The target is a DUF721 domain-containing protein from a Lentimicrobiaceae bacterium.

Target sequence: MNEDGYTLAELINEFYRRHNRESSLDEMKIIESWKSVVGGFIAAHTLDLRITKGILYVKVDADSLRNELMYSKSILLRNINRTTGTNILKDIVLI

Starting nanobody sequence: QVQLQESGGGLVQAGGSLRLSCAASGNIANIRRVGWYRQAPGKERELVASIESSGSTYYADSVKGRFTISRDNAKNTVYLQMNSLKPEDTAVYYCAAVARTRRSSGDHTITITTYWGQGTQVTVSS

In silico complex, binder last:
């Protein structure tokens, strides 16, 4: 019934489960902070927002706005990290 | 999944009024914002107005003072009251609901997703 120890494989799996949970919390912080980072205007124009494998995918409702955000990616990434206290994003992709 | 049903479009003379309705059904608990977009022939689709679950509203400059967005939570319906209509308001109007998508376990995806209605034609004659 009770097992008194863990195999190396079990310990490795628990480490990855914990790491994935922490990453999910960071992703949630980023998504929920979007309006604070970009302001109300850009947030109102945002259609889709998703994080996959450290990449934040952003869809906005106008080509001109997408282009503006594309040129501001570095500043946007820095502001996200500062506002959320996270470091999981590698890049931002405008779709 | 969210389904949206629009109604209230039609033909109206300049200076007239119309009220558009967008009824939401399905998994509506996670809707964070509902908006109205419009698209005239040969033009890019544009956001006209939106209302957040908090009640905060947004209006495009071209419609401020003439259009009002509102919500009836009991009916899960969002309205766009359009007054002082002009020929340049002629377009297909689409309802859009922006929702937080429920994560599947193992996907690790946290998403904001937009669901669209089929559109309703508004034609304003001079």

All structures and effects on binding here are computed predictions, untested by experiment.

The first design changes the binder's Ser50 to Phe in CDR2 and His108 to Asn in CDR3. The prediction flags a possible large loss of affinity. Originally, Ser50 just grazes target Ala44, and His108 brushes target Asn20, Ser24, Glu27 and Ile51. The variant cannot be placed reliably on the target, so its contacts are unknown. A phenyl ring may be too big for serine's space, but either mutation could be responsible. The starting design remains the running best.

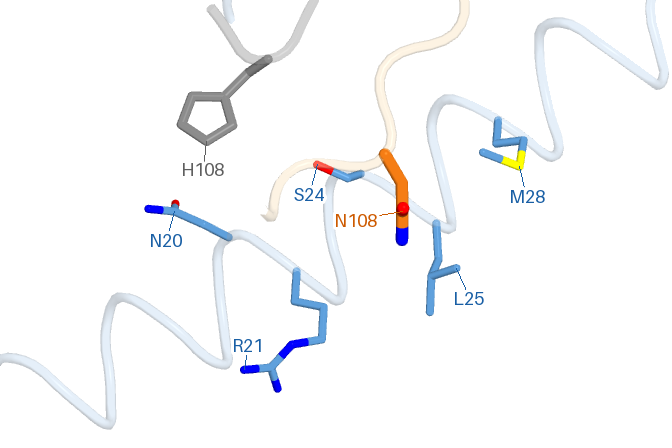
His108 to Asn, overlaid on the earlier pose, with the old side chain in gray, the new one in orange and target Asn20, Arg21, Ser24, Leu25 and Met28 in blue. Here and below, any dashes link polar atoms that lie close in one sampled model; some don't hold up in repeat predictions, and the text doesn't count them.

Glu52 to Thr, when placed in CDR2 of the running best, shifts predicted binding sharply for the worse. Glu52 forms a salt bridge with target Lys35, which a short, uncharged threonine cannot reproduce. The variant has no dependable bound structure, so the missing charge is a likely explanation but remains an inference. Glu52 stays.

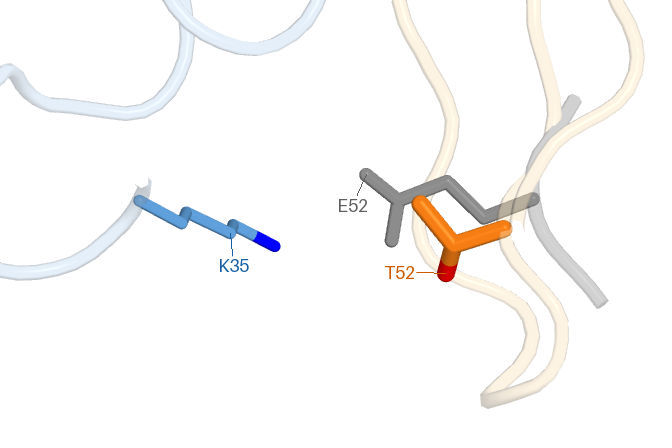
Glu52 to Thr, shown with target Lys35.

Under Thr114 to Trp in CDR3, the interface is expected to become much weaker. Thr114 lies against a target strand, where it packs against Leu47, hydrogen bonds to that residue's backbone and uses its own backbone to bond with Asp48. How the tryptophan variant would sit is uncertain. Its large ring system lacks threonine's hydroxyl and may keep the two chains from approaching closely. The mutation is dropped.

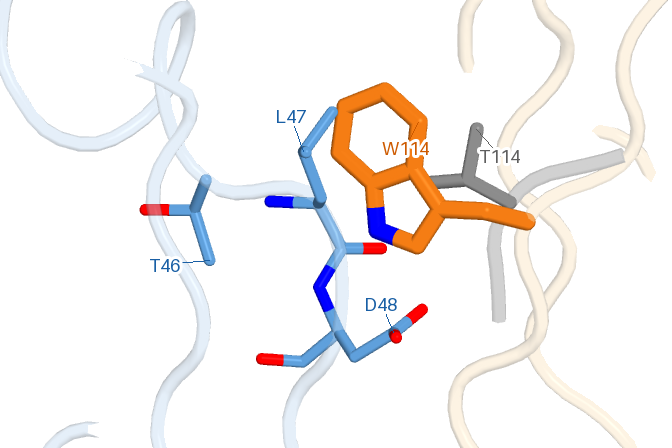
Thr114 to Trp, overlaid on the earlier pose beside target Thr46, Leu47 and Asp48.

The Val98 to Ile variant, also in CDR3, is predicted to lose affinity. Val98 makes only glancing contact with target Thr46 and Leu47, and isoleucine adds just one carbon. With no trustworthy placement for the variant, the contacts do not explain why such a mild change hurts. The running best keeps valine.

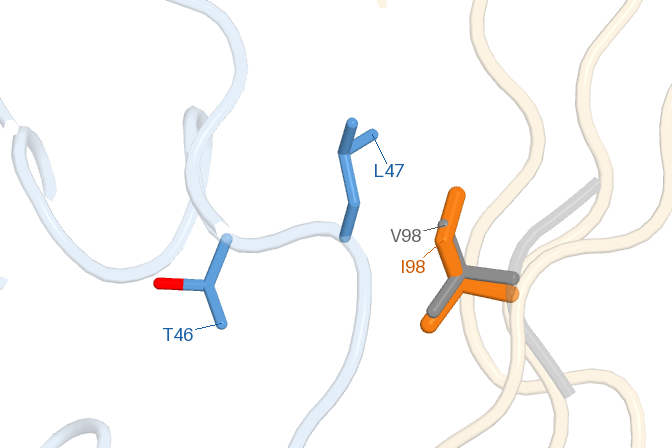
Val98 to Ile, shown with target Thr46 and Leu47.

As far as modeled binding goes, Glu52 to Asp in CDR2 is roughly neutral. Aspartate is shorter but still forms the salt bridge with target Lys35. Elsewhere, binder Tyr58 gains packing against target His45, and binder Thr114 gains a backbone-to-backbone hydrogen bond with target Leu47, without a clear net benefit. Set beside the threonine result, this suggests that negative charge matters more here than exact length. The running best is unchanged.

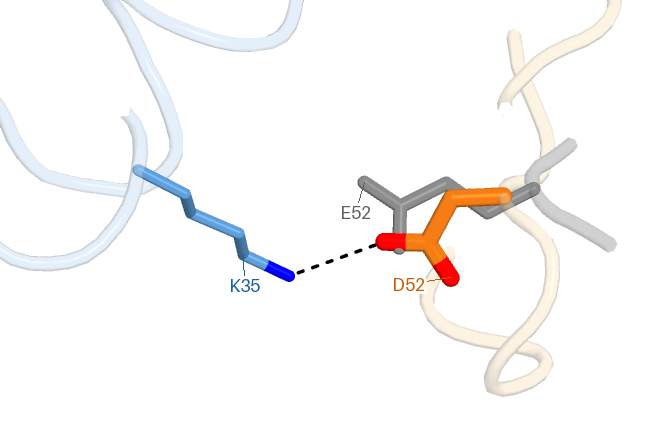
Glu52 to Asp, shown with target Lys35.

With His108 to Pro and Ile110 to Val together in CDR3, predicted binding improves. Where histidine only skimmed the surface, Pro108 rests against Ser24 on a target helix. Position 110 gives up some contact: isoleucine packed against target Met28, while the smaller valine only brushes target Met28 and Ile31. Proline restricts the backbone and may hold the loop in a useful shape, though the two effects cannot be separated. Both mutations enter the running best.

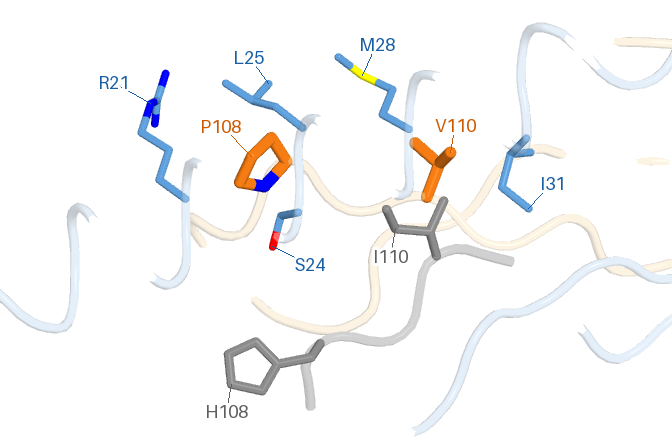
His108 to Pro and Ile110 to Val, with the old binder overlaid on the new pose, near target Ser24, Leu25, Met28 and Ile31.

Gly106 to Arg in CDR3 is flagged as possibly making no difference to predicted affinity. Neither residue keeps a steady hold on the target, so the added positive charge finds no lasting partner. Binder Tyr58 loses its packing against target Phe41 and its hydrogen bond to target His45, apparently at little overall cost. Gly106 is retained.

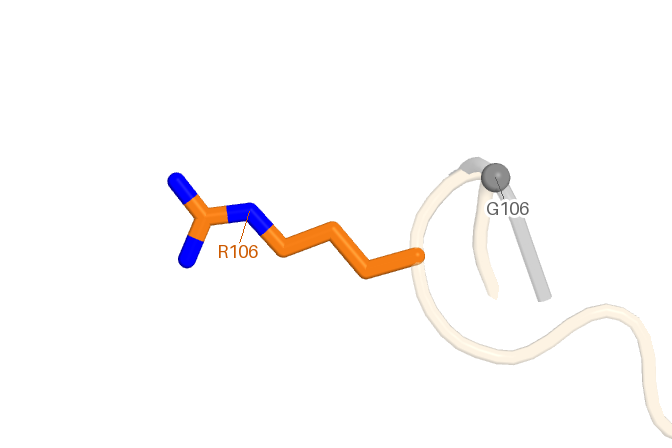
Gly106 to Arg, with no target residue near enough to draw.

Placing Arg103 to His and Ile112 to His in the running best's CDR3 gives a strongly unfavorable shift in computed binding. Arg103 had hydrogen bonded to the backbone of target Ile51, whereas His103 makes no lasting contact. His112 preserves the backbone hydrogen bond with target Leu49 and the packing against target Ile31, but loses isoleucine's packing against target Asp48 and Leu49.

New contacts from binder Leu47 to target Ala44 and from binder Thr114 to target Asp48 do not compensate. Shorter reach at 103, a polar ring in a greasy spot at 112, or both could be to blame. Neither mutation is kept.

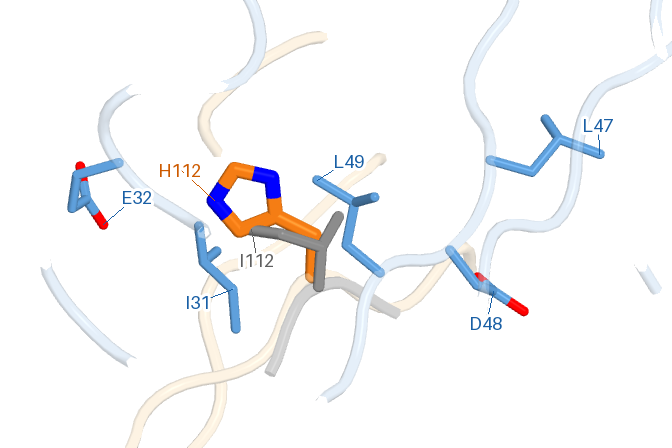
Ile112 to His among target Ile31, Glu32, Leu47, Asp48 and Leu49.

Under Arg33 to Met in CDR1 and Pro108 to Leu in CDR3, the modeled interface becomes far weaker. Arg33 hydrogen bonds to the backbones of target Ala43 and Thr46 and lies against target Ala44, while Pro108 sits on target Ser24. No convincing bound arrangement emerges for the variant. Methionine's side chain cannot donate those hydrogen bonds, and leucine lacks proline's rigidity, so either could contribute. Both are discarded.

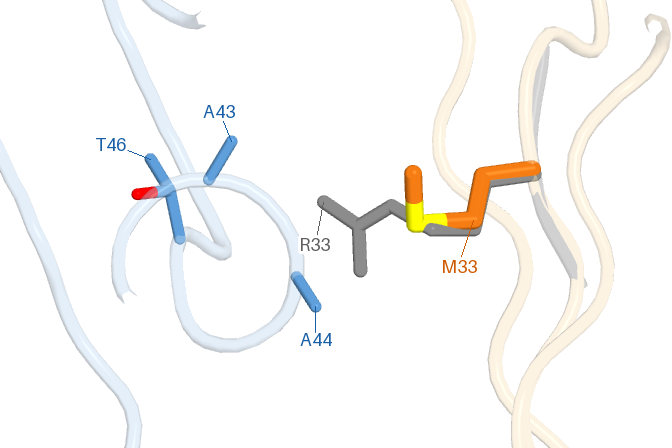
Arg33 to Met, overlaid on the earlier pose beside target Ala43, Ala44 and Thr46.

The CDR3 variant carrying Val98 to Phe and Thr109 to Asn is expected to lose affinity. Phe98 packs against target Leu47, which valine scarcely reached, and the binder's own Leu47 gains contact with target Ala44. However, Asn109 loses threonine's hydrogen bond and packing with target Glu27, and neighboring binder Pro108 comes off target Ser24. The losses along the helix may outweigh the added packing, although neither mutation is tested alone. The running best stands.

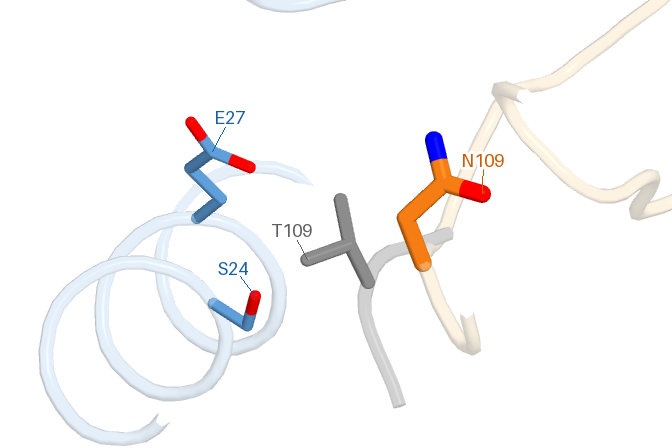
Thr109 to Asn, shown with target Ser24 and Glu27.

For binding the target, Thr109 to Ser in CDR3 is predicted to be beneficial. Serine keeps the hydroxyl, along with the hydrogen bond and packing to target Glu27, and now nestles against target Ser24 too. Binder Arg100 also gains packing against target Glu32. Removing threonine's methyl group plausibly lets the loop settle closer to the helix. Ser109 is carried forward.

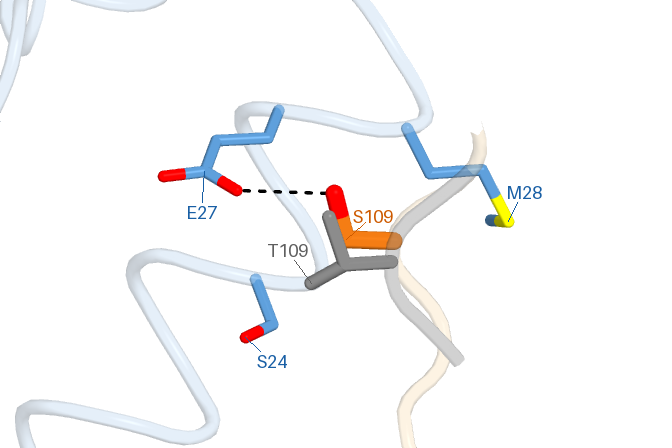
Thr109 to Ser beside target Ser24, Glu27 and Met28.

Computed binding with Asn30 to Ser in CDR1 improves. Neither side chain touches the target consistently, so the contacts offer no explanation. An indirect effect on the loop's shape is possible. Ser30 joins the running best.

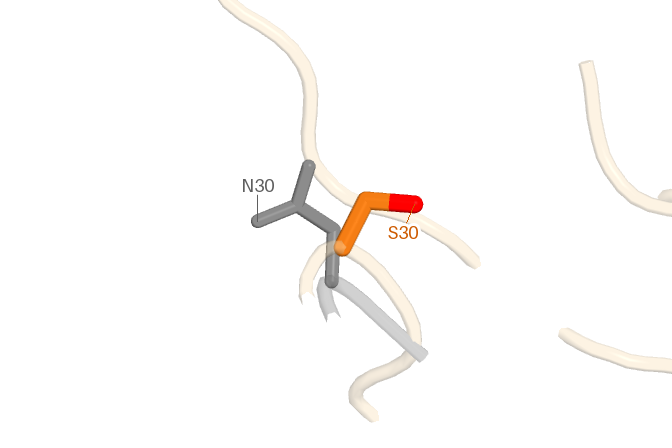
Asn30 to Ser, with no target residue close enough to show.

The prediction for Thr111 to Ser with Ile112 to Leu, both in CDR3, flags a possible affinity gain. Ser111 lies against target Arg50, as threonine did. Leu112 keeps the packing against target Ile31 and Leu49 and the backbone hydrogen bond with the latter, but no longer leans on target Asp48. Elsewhere, binder Tyr58 gains packing against target Ala44, and binder Arg100 loses its packing against target Glu32.

Leucine's different branching may suit this hydrophobic patch, but the contacts show no obvious advantage, and the credit belongs to the pair. This design becomes the running best.

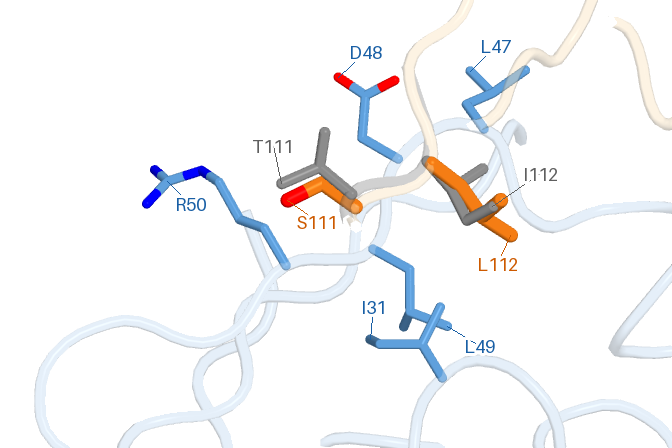
Thr111 to Ser and Ile112 to Leu, with target Ile31, Leu47, Asp48, Leu49 and Arg50.

Arg100 to Leu, when placed in CDR3 of the running best, shifts predicted binding unfavorably. The mutation trades a salt bridge with target Glu32 for hydrophobic contact with target Met28. Binder Arg32 also loses its bridge to target Glu32, and binder Arg103 lets go of target Ser24 and Glu27, although binder Arg102 picks up a hydrogen bond to that serine. The new contacts seem a poor substitute for charge pairing along this acidic stretch of helix. Arg100 stays.

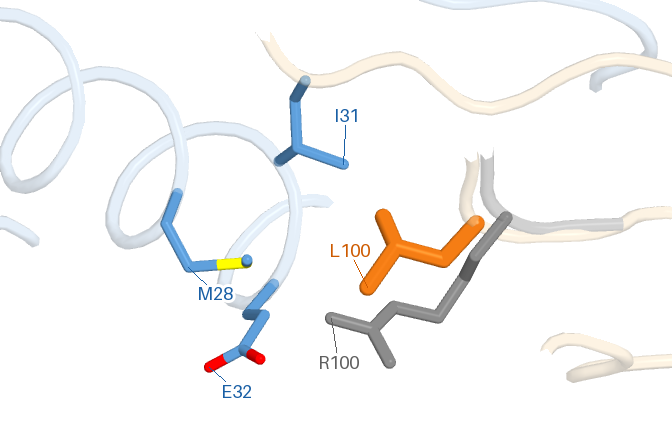
Arg100 to Leu near target Met28, Ile31 and Glu32.

Under Asp107 to Pro and Leu112 to Met in CDR3, the interface is predicted to weaken. Met112 makes the same contacts as leucine, while Pro107 exchanges aspartate's hydrogen bond to target Ser24 for packing against target Asn20. Binder Pro108 gains a backbone hydrogen bond to target Ser24 but stops packing against it and target Leu25. Binder Arg103 also loses its salt bridge with target Glu27. Consecutive prolines may distort the loop, though a cost from methionine cannot be excluded. Neither mutation is adopted.

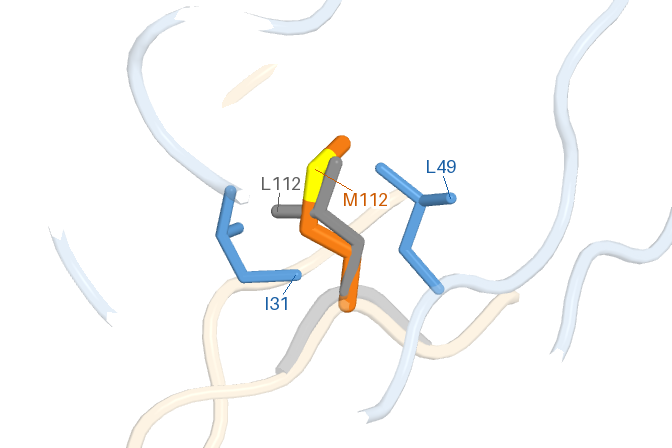
Leu112 to Met beside target Ile31 and Leu49.

The Arg103 to Tyr variant in CDR3 is expected to lose affinity. In the running best, Arg103 hydrogen bonds to target Ser24 and forms a salt bridge with target Glu27. Tyrosine instead bonds to the backbone of target Ile51, while binder Ser109 and Val110 lose their packing against target Glu27 and Met28, respectively. A long, positively charged side chain probably helps secure the loop against the helix, which would also fit the earlier histidine design. Arg103 is retained.

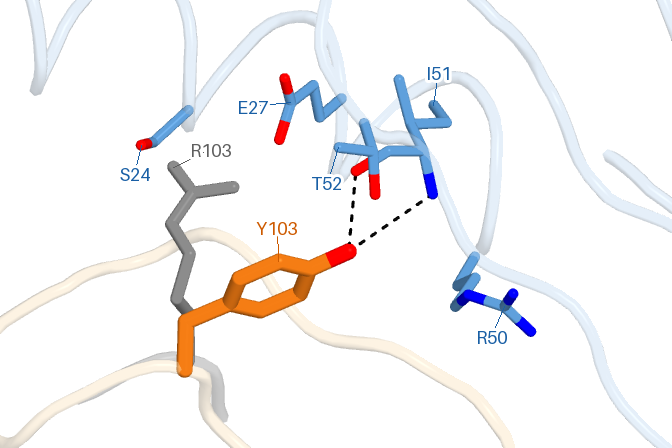
Arg103 to Tyr, shown with target Ser24, Glu27, Arg50, Ile51 and Thr52.

The best design overall combines Asn30 to Ser, His108 to Pro, Thr109 to Ser, Ile110 to Val, Thr111 to Ser and Ile112 to Leu. It is predicted to bind far better than the starting nanobody, and its interface is modeled with confidence.

Final sequence: QVQLQESGGGLVQAGGSLRLSCAASGNIASIRRVGWYRQAPGKERELVASIESSGSTYYADSVKGRFTISRDNAKNTVYLQMNSLKPEDTAVYYCAAVARTRRSSGDPSVSLTTYWGQGTQVTVSS

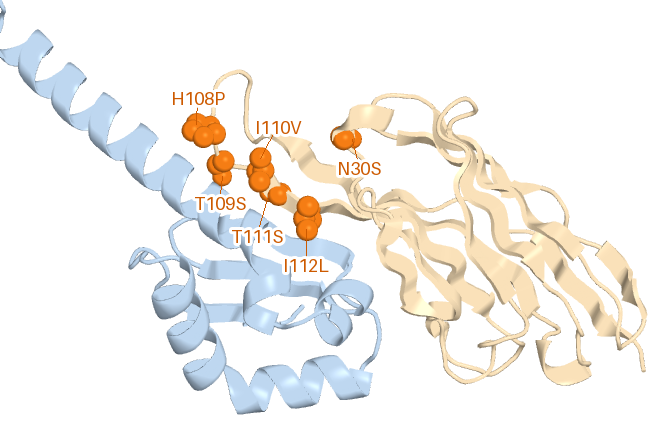
The whole final complex, with the target in pale blue, the binder in pale orange and side chains that differ from the start as orange spheres.

Against this target, the predictions favor a binder that matches the charges on the helical surface. That means arginines at binder positions 32 and 100 for target Glu32, arginine at 103 for target Glu27, and either glutamate or aspartate at 52 for target Lys35. Binder Arg33 also looks worth preserving for its hydrogen bonds to the target backbone, though it is never changed alone.

Along CDR3, they favor compact residues: Asp107, Pro108 and Ser109 around target Ser24, with the hydroxyl at 109 available to target Glu27, followed by Val110 and Ser111. An aliphatic side chain such as leucine at 112 suits target Ile31 and Leu49, and a small, hydrogen-bonding threonine at 114 suits the target strand. Binder Tyr37, Leu47, Tyr58 and Trp116 supply further packing, but alternatives there are untested. Serine is favored at binder position 30 for reasons the contacts leave open.

The predictions argue against removing the paired charges or putting a bulky ring at binder position 114. Enlarging Val98 is also disfavored. With less certainty, because each comes with a second mutation, so are phenylalanine at 50, proline at 107, leucine at 108, asparagine at 109, and histidine or methionine at 112.